Nanobody substitutions against a Salinibacterium response regulator

The surface covered by this nanobody was a patch of helices and adjoining loops on a response regulator transcription factor from Salinibacterium. It offered a mixture of aliphatic side chains, glutamines, acidic groups and accessible backbone. Every structure and binding effect here came from prediction, so each is at best a plausible guess and none is a measurement.

The target sequence, possibly a single domain of the protein: MRLGPTVLLLRRQQDVAADTDALLDAGLTRRQADVLIALARTGGSNNELARELGMSESTVKKHLEGVFRVLQVTSRAAAVLQLRELTG

The starting nanobody (VHH): QVQLVETGGGLVQAGGSLRLSCAASGNIFSIHAMGWYRQAPGKQRELVAAILSDGNTRYADSVQGRFTISRDNAKNAVYLQMNSLTPEDTAVYFCNALARTRENPGLLRKYWGQGTQVTVSS

The two are predicted to dock like this:
Amino acid sequence: MRLGPTVLLLRRQQDVAADTDALLDAGLTRRQADVLIALARTGGSNNELARELGMSESTVKKHLEGVFRVLQVTSRAAAVLQLRELTG
Amino acid sequence: QVQLVETGGGLVQAGGSLRLSCAASGNIFSIHAMGWYRQAPGKQRELVAAILSDGNTRYADSVQGRFTISRDNAKNAVYLQMNSLTPEDTAVYFCNALARTRENPGLLRKYWGQGTQVTVSS
């Protein structure tokens, strides 16, 4: 069933909260979870993620390195796939 | 395949204690985390407590100081000691595990038990 714009917005807010909880339960920090969720949503470069999240590019890179270590993945694509598996 | 079996639920008076246990079995490569969630009628399922393979723990604010999560790695088991129970703790409690199977050790997946009822009477 196709949903209207208001329902899609509410679903997205609920999805972000649920995604954050799943990542925290897997051992990520809140900042690491925020970076991974933004990456999964936008596919953005570190610069784009940094601007969206209000942090430096180097801080985004450090958070992503932490995400890779905790989830035992070696790439941005693998991290996004792991998020989808943990939340799907 | 990973199976989770919860035990220890039941009826208890307010102020009382219960200890929940959960054991994971199956074709397990590794367990990344285990924990407990609960769901009361008409409410969303919420985290109660989780413990990671490195021993780090998380607790919901509502249970901090009253509940203690622990694990036995040799048995792939997790325990929840629940003290100072109140009627607001009444819910179905679900064991949860984040684990990798030997068939697909590159992928961390979420597994759930069937749940055990905890009822706290006033």

Numbering is sequential along each chain and follows no antibody scheme. At the start, the binder's H32 (CDR1), Y37 (framework), L52 and R58 (CDR2) and L98 (CDR3) gathered around target residues L24 to G27, where a helix gave way to a loop. Further along CDR3, R100 reached target L71 and Q72, while L107, L108, R109 and K110 met the helix carrying target Q82, E85 and L86. Each design was made from, and compared with, the best one so far, called the baseline. All substitutions were in the binder.

The R100->G variant looked, in prediction, like a worse binder than the starting baseline. The CDR3 arginine had hydrogen-bonded to the backbone of target L71 and to target Q72, and glycine made no lasting contact. Binder L98 picked up a contact with target L86, which apparently did not repay the loss of a long polar side chain. The substitution was dropped.

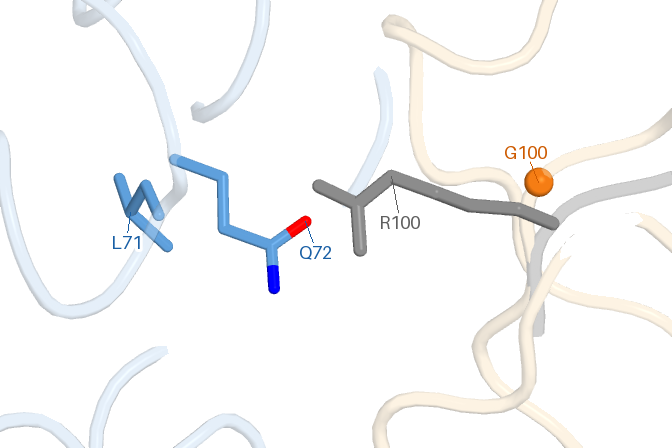
R100->G beside target L71 and Q72, with the old side chain in gray, the new one in orange and target residues in blue. The close-ups each come from a single predicted structure, whose polar contacts are dashed; a bond that most other predictions lack is treated as absent in the text.

The next design modeled L98->M in CDR3, which appeared to enhance binding. Leucine had rested against target A26, and methionine lay against both D25 and A26. Its longer, unbranched side chain probably followed the end of this helix more closely. L98->M was carried into the baseline.

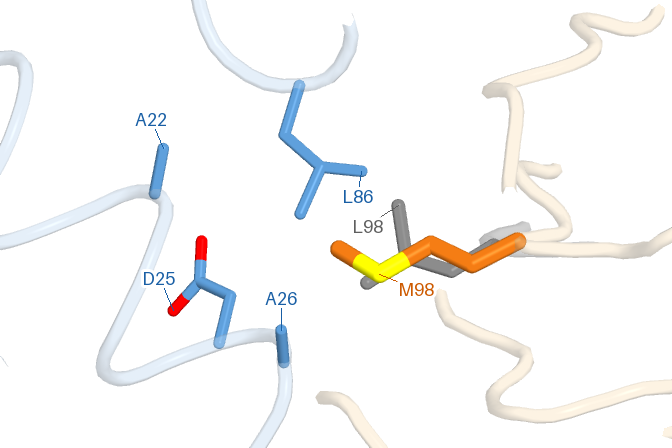
L98->M with target A22, D25, A26 and L86.

The prediction for L107->Y was that it seemed to hurt binding. At this CDR3 position, leucine and tyrosine both leaned on target E85, so the contacts did not explain the difference. A rigid aromatic ring may have fitted the helix surface less well. L107 stayed.

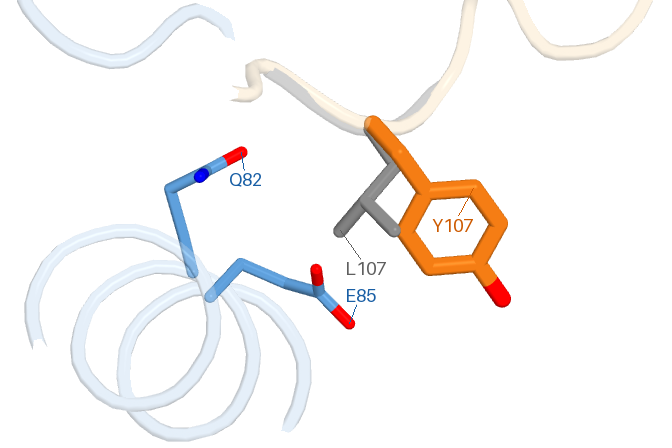
L107->Y with target Q82 and E85.

L52->W/L107->A was computed to be probably far looser than the baseline. In CDR2, tryptophan kept the leucine's contacts with target A26 and G27, extended to D25 and hydrogen-bonded to the backbone of D25 and A26. Alanine at 107 still touched target E85. Elsewhere, binder R58 lost its packing with target L24, and binder K110 left target L86 for a salt bridge with D25. The large indole may have made its own contacts at its neighbors' expense, although the shortened side chain at 107 could also have been responsible. Neither substitution was kept.

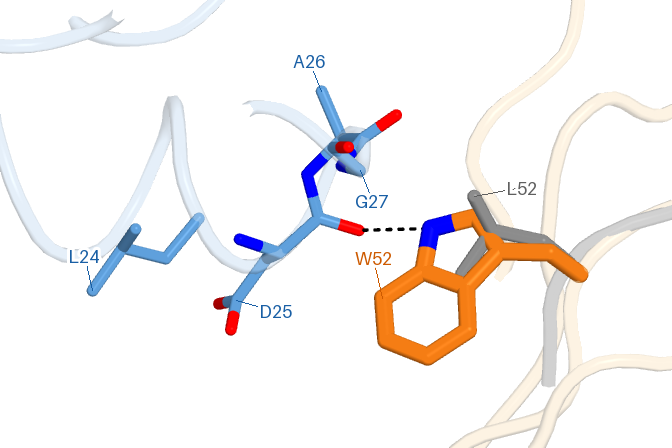
L52->W with target L24, D25, A26 and G27.

The R100->T/G106->Y variant looked like a worse binder than the baseline in the model. Threonine lost the arginine's hydrogen bonds to target L71 and Q72 and found nothing stable in their place. Tyrosine at 106, also in CDR3, only grazed target Q82, as glycine had, and binder L108 moved its packing from target L86 to Q82. The resemblance to R100->G suggested that the short residue at 100 was the cost, though this design did not isolate it. The baseline was unchanged.

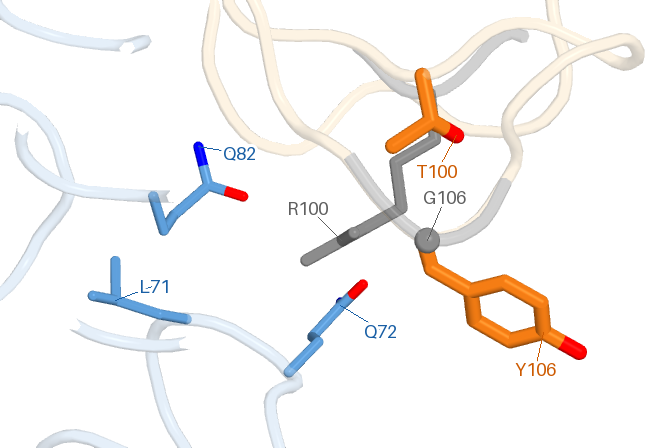
R100->T/G106->Y with target L71, Q72 and Q82.

When R100->W was modeled, it appeared to leave binding about the same. The hydrogen bonds to target L71 and Q72 disappeared again, and binder H32 lost touch with target V70, but the tryptophan settled against Q72. Unlike glycine or threonine, it still reached the target, and its broad ring plausibly made up for the missing polar contacts. R100 was retained.

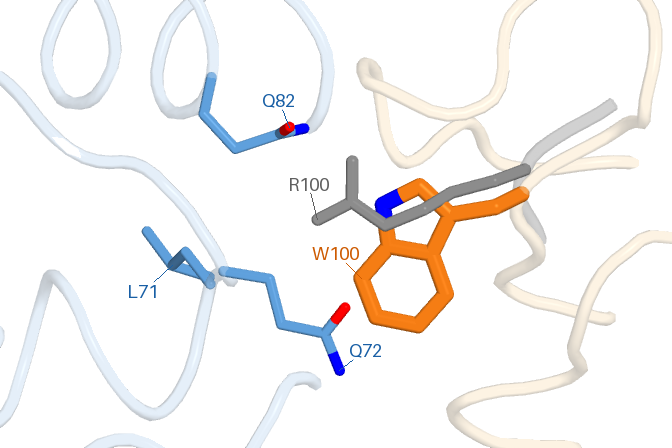
R100->W with target L71, Q72 and Q82.

For G106->L/L108->R, the computed verdict was that it seemed to hurt binding badly. In the baseline, G106 had only skimmed target Q82, while L108 in CDR3 had hydrogen-bonded to Q82 through its backbone and laid its side chain on target L86. The variant could not be placed reliably on the target, leaving no new contacts to read. Putting a charge against a hydrophobic spot was a plausible cause, but the loss of glycine's flexibility could not be excluded. Both substitutions were discarded.

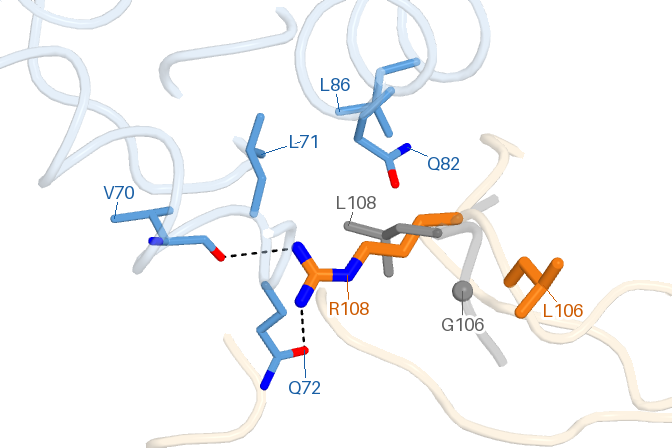
G106->L/L108->R with target V70, L71, Q72, Q82 and L86.

The model marked H32->N as probably looser than the baseline. Asparagine preserved the CDR1 hydrogen bond to the backbone of target A26 but lacked the histidine ring's packing against target A26 and V70. The binder shifted, its R58 gaining a salt bridge to target D21 and its M98 reaching target A22 and L86, while its K110 came away from L86. The ring therefore seemed to help seat the binder in a way the hydrogen bond alone could not. H32 stayed.

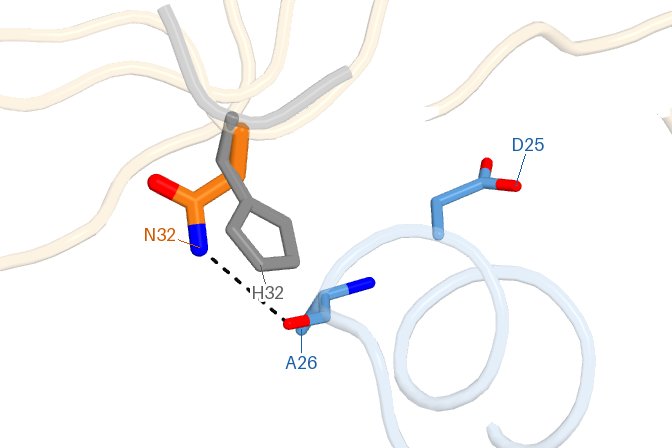
H32->N with target D25 and A26, the old binder laid onto the new pose.

The L107->I variant looked like neither a better nor a worse binder in prediction. Isoleucine kept the leucine's contact with target E85 and also touched target L81. An aliphatic side chain of the same size was apparently tolerated, though the added contact brought no clear benefit. The baseline kept leucine.

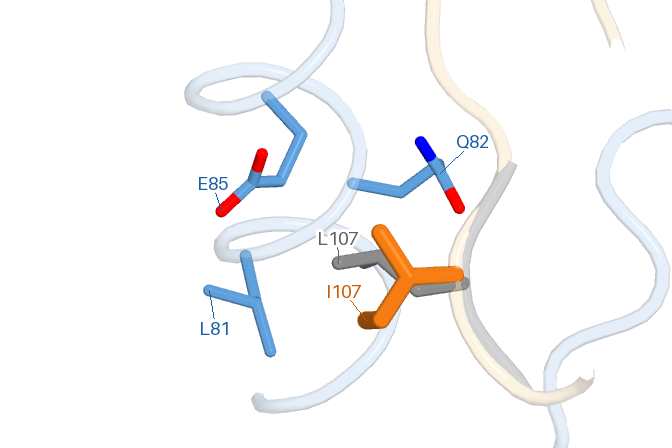
L107->I with target L81, Q82 and E85.

The following design modeled G106->S, which appeared to leave binding essentially unaffected. Serine, like glycine, hardly reached target Q82. The position lay at the fringe of the interface, where a small polar group presumably had little to gain or disturb. It was not carried forward.

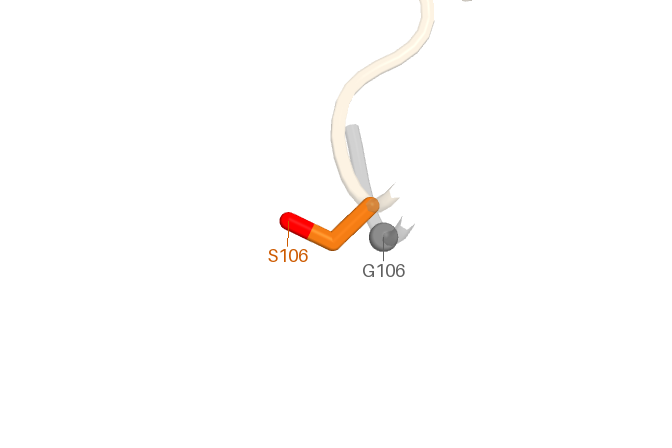
G106->S, with no target residue close enough to be drawn.

The prediction for L108->M was that it seemed to help binding. Methionine preserved the backbone hydrogen bond to target Q82 and the contact with target L86, and its side chain now nestled against Q82 as well. As at position 98, a flexible nonpolar chain seemed to cover the helix surface better than branched leucine. L108->M joined L98->M in the baseline.

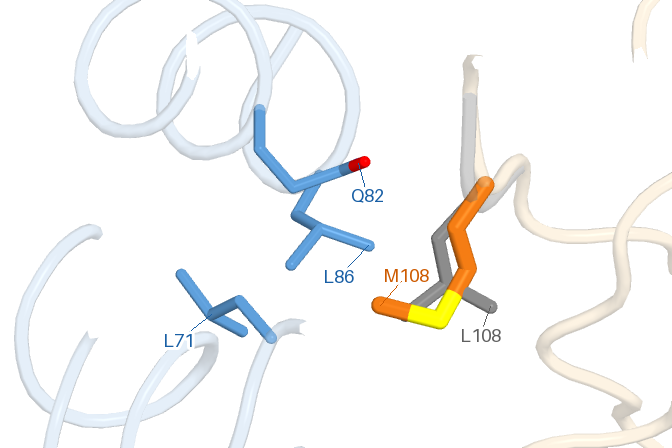
L108->M with target L71, Q82 and L86.

M98->W/M108->V came out of the model as probably far looser than the baseline. The methionine at 98 had covered target D25 and A26, and the one at 108 target Q82 and L86. No trustworthy arrangement of the new complex emerged. Tryptophan may have been too bulky for its site, or valine too short for its own, but the effects could not be separated. Both methionines stayed.

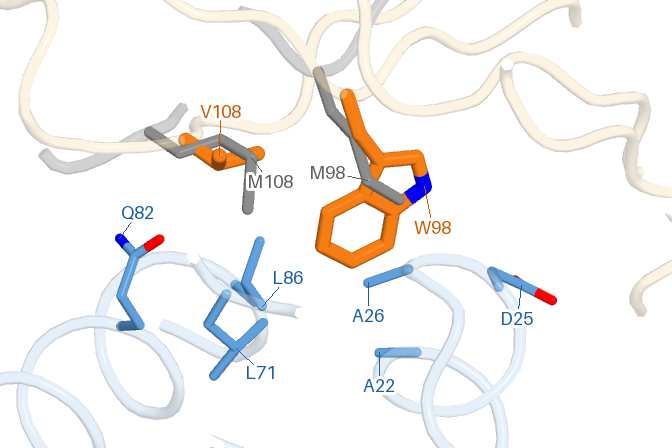
M98->W/M108->V with target A22, D25, A26, L71, Q82 and L86.

The R58->Y variant looked, as computed, like a far worse binder than the baseline. Tyrosine maintained the CDR2 contact with target L24 but could not replace the arginine's salt bridge to target D25. Binder K110 also lost its hydrogen bond to the backbone of target L86. New contacts from binder Q44 to target Q14 and from binder A50 to target D25 did not compensate, which pointed to the charge pairing as an important anchor. R58 was kept.

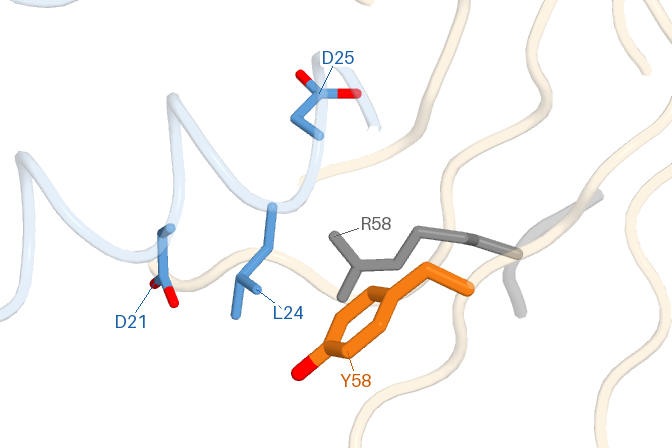
R58->Y with target D21, L24 and D25.

Modeled next was K110->F in CDR3, and it appeared to impair binding severely. Lysine had both lain against target L86 and hydrogen-bonded to its backbone. Phenylalanine touched L86 and also target A22, but its side chain had no donor for that bond. Extra nonpolar contact seemed a poor exchange for the charged amino group, and K110 remained.

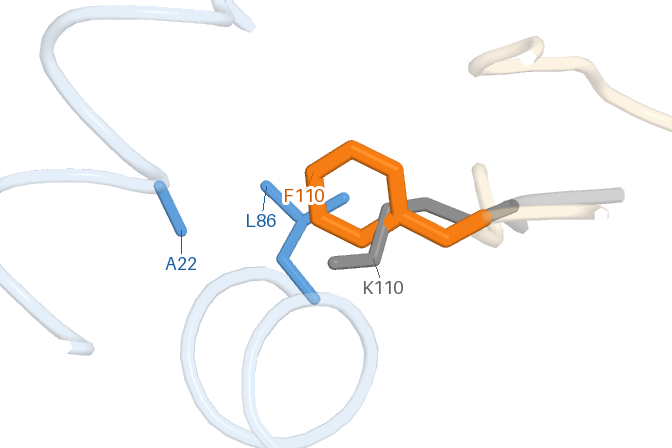
K110->F with target A22 and L86.

For H32->N/M98->L, the computed verdict was that it seemed to hurt binding greatly. This time asparagine lost the histidine's hold on target A26, hydrogen bond included, and only brushed target V70. Leucine at 98 touched target A26 and L86 but gave up D25, and binder L52 also parted from A26. Each residue had been the less favored choice in an earlier single substitution, so both probably weakened the fit around this helix end. The pair was dropped.

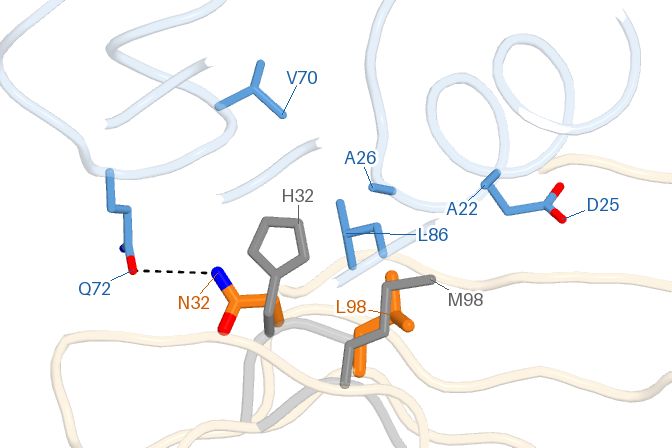
H32->N/M98->L with target A22, D25, A26, V70, Q72 and L86.

L52->F/G106->Y was predicted to be probably tighter than the baseline. Phenylalanine spread across target D25, A26 and G27, where leucine had met only A26 and G27. Binder Y37 gained packing against D25, while binder H32 lost its packing against A26. Tyrosine at 106, like glycine, remained in only glancing contact with target Q82. The contacts made F52 the likelier contributor, perhaps because its ring added coverage without displacing binder R58 and K110 as happened in the design containing W52, but neither substitution was tested alone. Both entered the baseline.

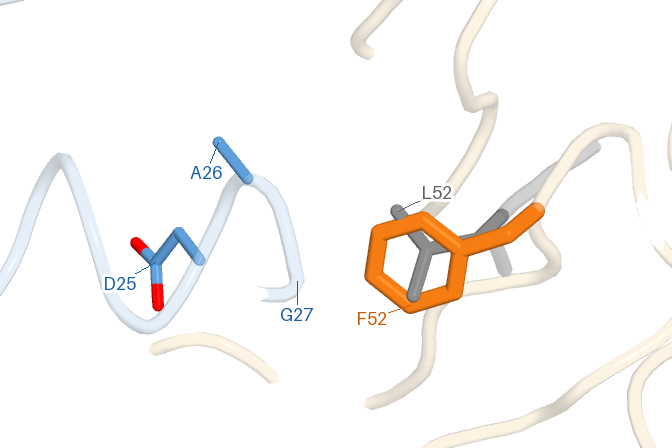
L52->F with target D25, A26 and G27.

The M98->S/R100->P variant looked like a far worse binder in prediction. Methionine had covered target D25 and A26, and arginine had bonded to target L71 and Q72. With both replaced, the model found no dependable binding position. Serine offered little nonpolar surface, and proline both removed hydrogen-bond donors and constrained the CDR3 backbone, so either could have contributed. Neither was adopted.

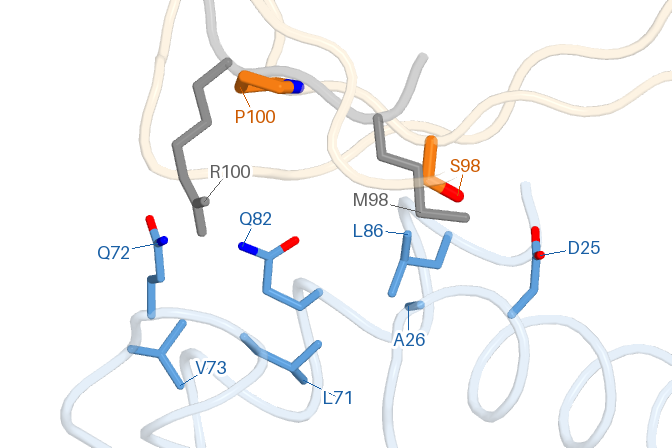
M98->S/R100->P with target D25, A26, L71, Q72, V73, Q82 and L86.

When L107->K was modeled, it appeared to impair binding. In this baseline, leucine lay across target L81, Q82 and E85. Lysine formed a salt bridge with E85 and still rested against it, but let go of L81 and Q82. Binder R109 lost its packing with E85, and binder R58 lost both its contact with target L24 and its salt bridge to target D25. Since E85 already had a charged partner in R109, another probably added too little to offset these losses. L107 stayed.

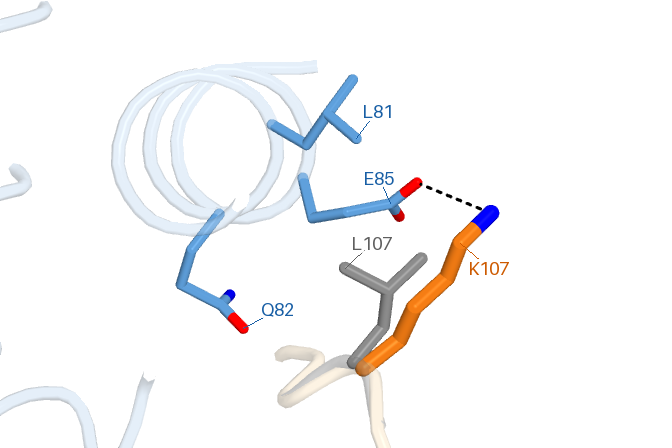
L107->K with target L81, Q82 and E85.

The best design overall carried L52->F/L98->M/G106->Y/L108->M. It was predicted to be a far better binder than the starting nanobody, and its interface was modeled with confidence.

Its sequence: QVQLVETGGGLVQAGGSLRLSCAASGNIFSIHAMGWYRQAPGKQRELVAAIFSDGNTRYADSVQGRFTISRDNAKNAVYLQMNSLTPEDTAVYFCNAMARTRENPYLMRKYWGQGTQVTVSS

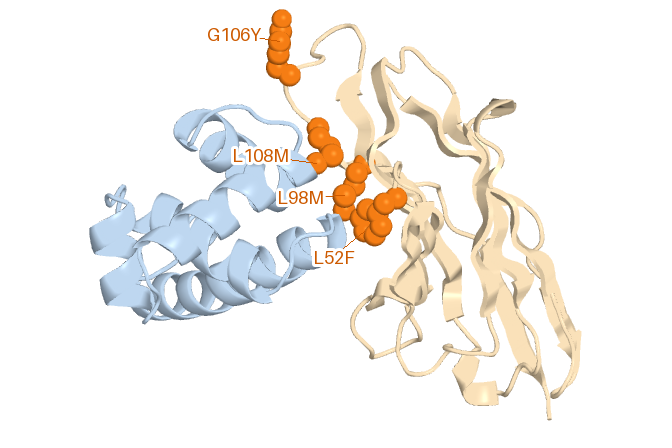
The whole final complex, with the target in pale blue, the binder in pale orange and the side chains of L52->F/L98->M/G106->Y/L108->M as orange spheres.

Around target L24 to G27, the predictions favored a binder that combined polar anchors with close packing. That meant arginine at 58 to pair with target D25, histidine at 32 to bond to the backbone of target A26 while touching V70, and flexible methionine at 98. Phenylalanine at 52 was favored in the company of Y106, a fringe residue whose own contribution was unresolved. At target L71 and Q72, binder position 100 appeared to need reach, with arginine and tryptophan serving about equally. Along target L81 to L86, the predictions preferred leucine or isoleucine at 107, methionine at 108 and lysine at 110. Binder Y37 and R109 also engaged target D25 and E85 respectively, but were never varied.

The predictions disfavored trading the basic side chains at 58 or 110 for aromatic rings, shrinking 32 or 100, and placing tyrosine or lysine at 107. Tryptophan at 52 or 98, serine at 98, proline at 100, leucine at 106, alanine at 107, and arginine or valine at 108 appeared only in pairs that fared badly, so they remained suspect without individual blame. In general, added packing was favored when it left the binder's salt bridge to target D25 and its hydrogen bonds to the target backbone in place.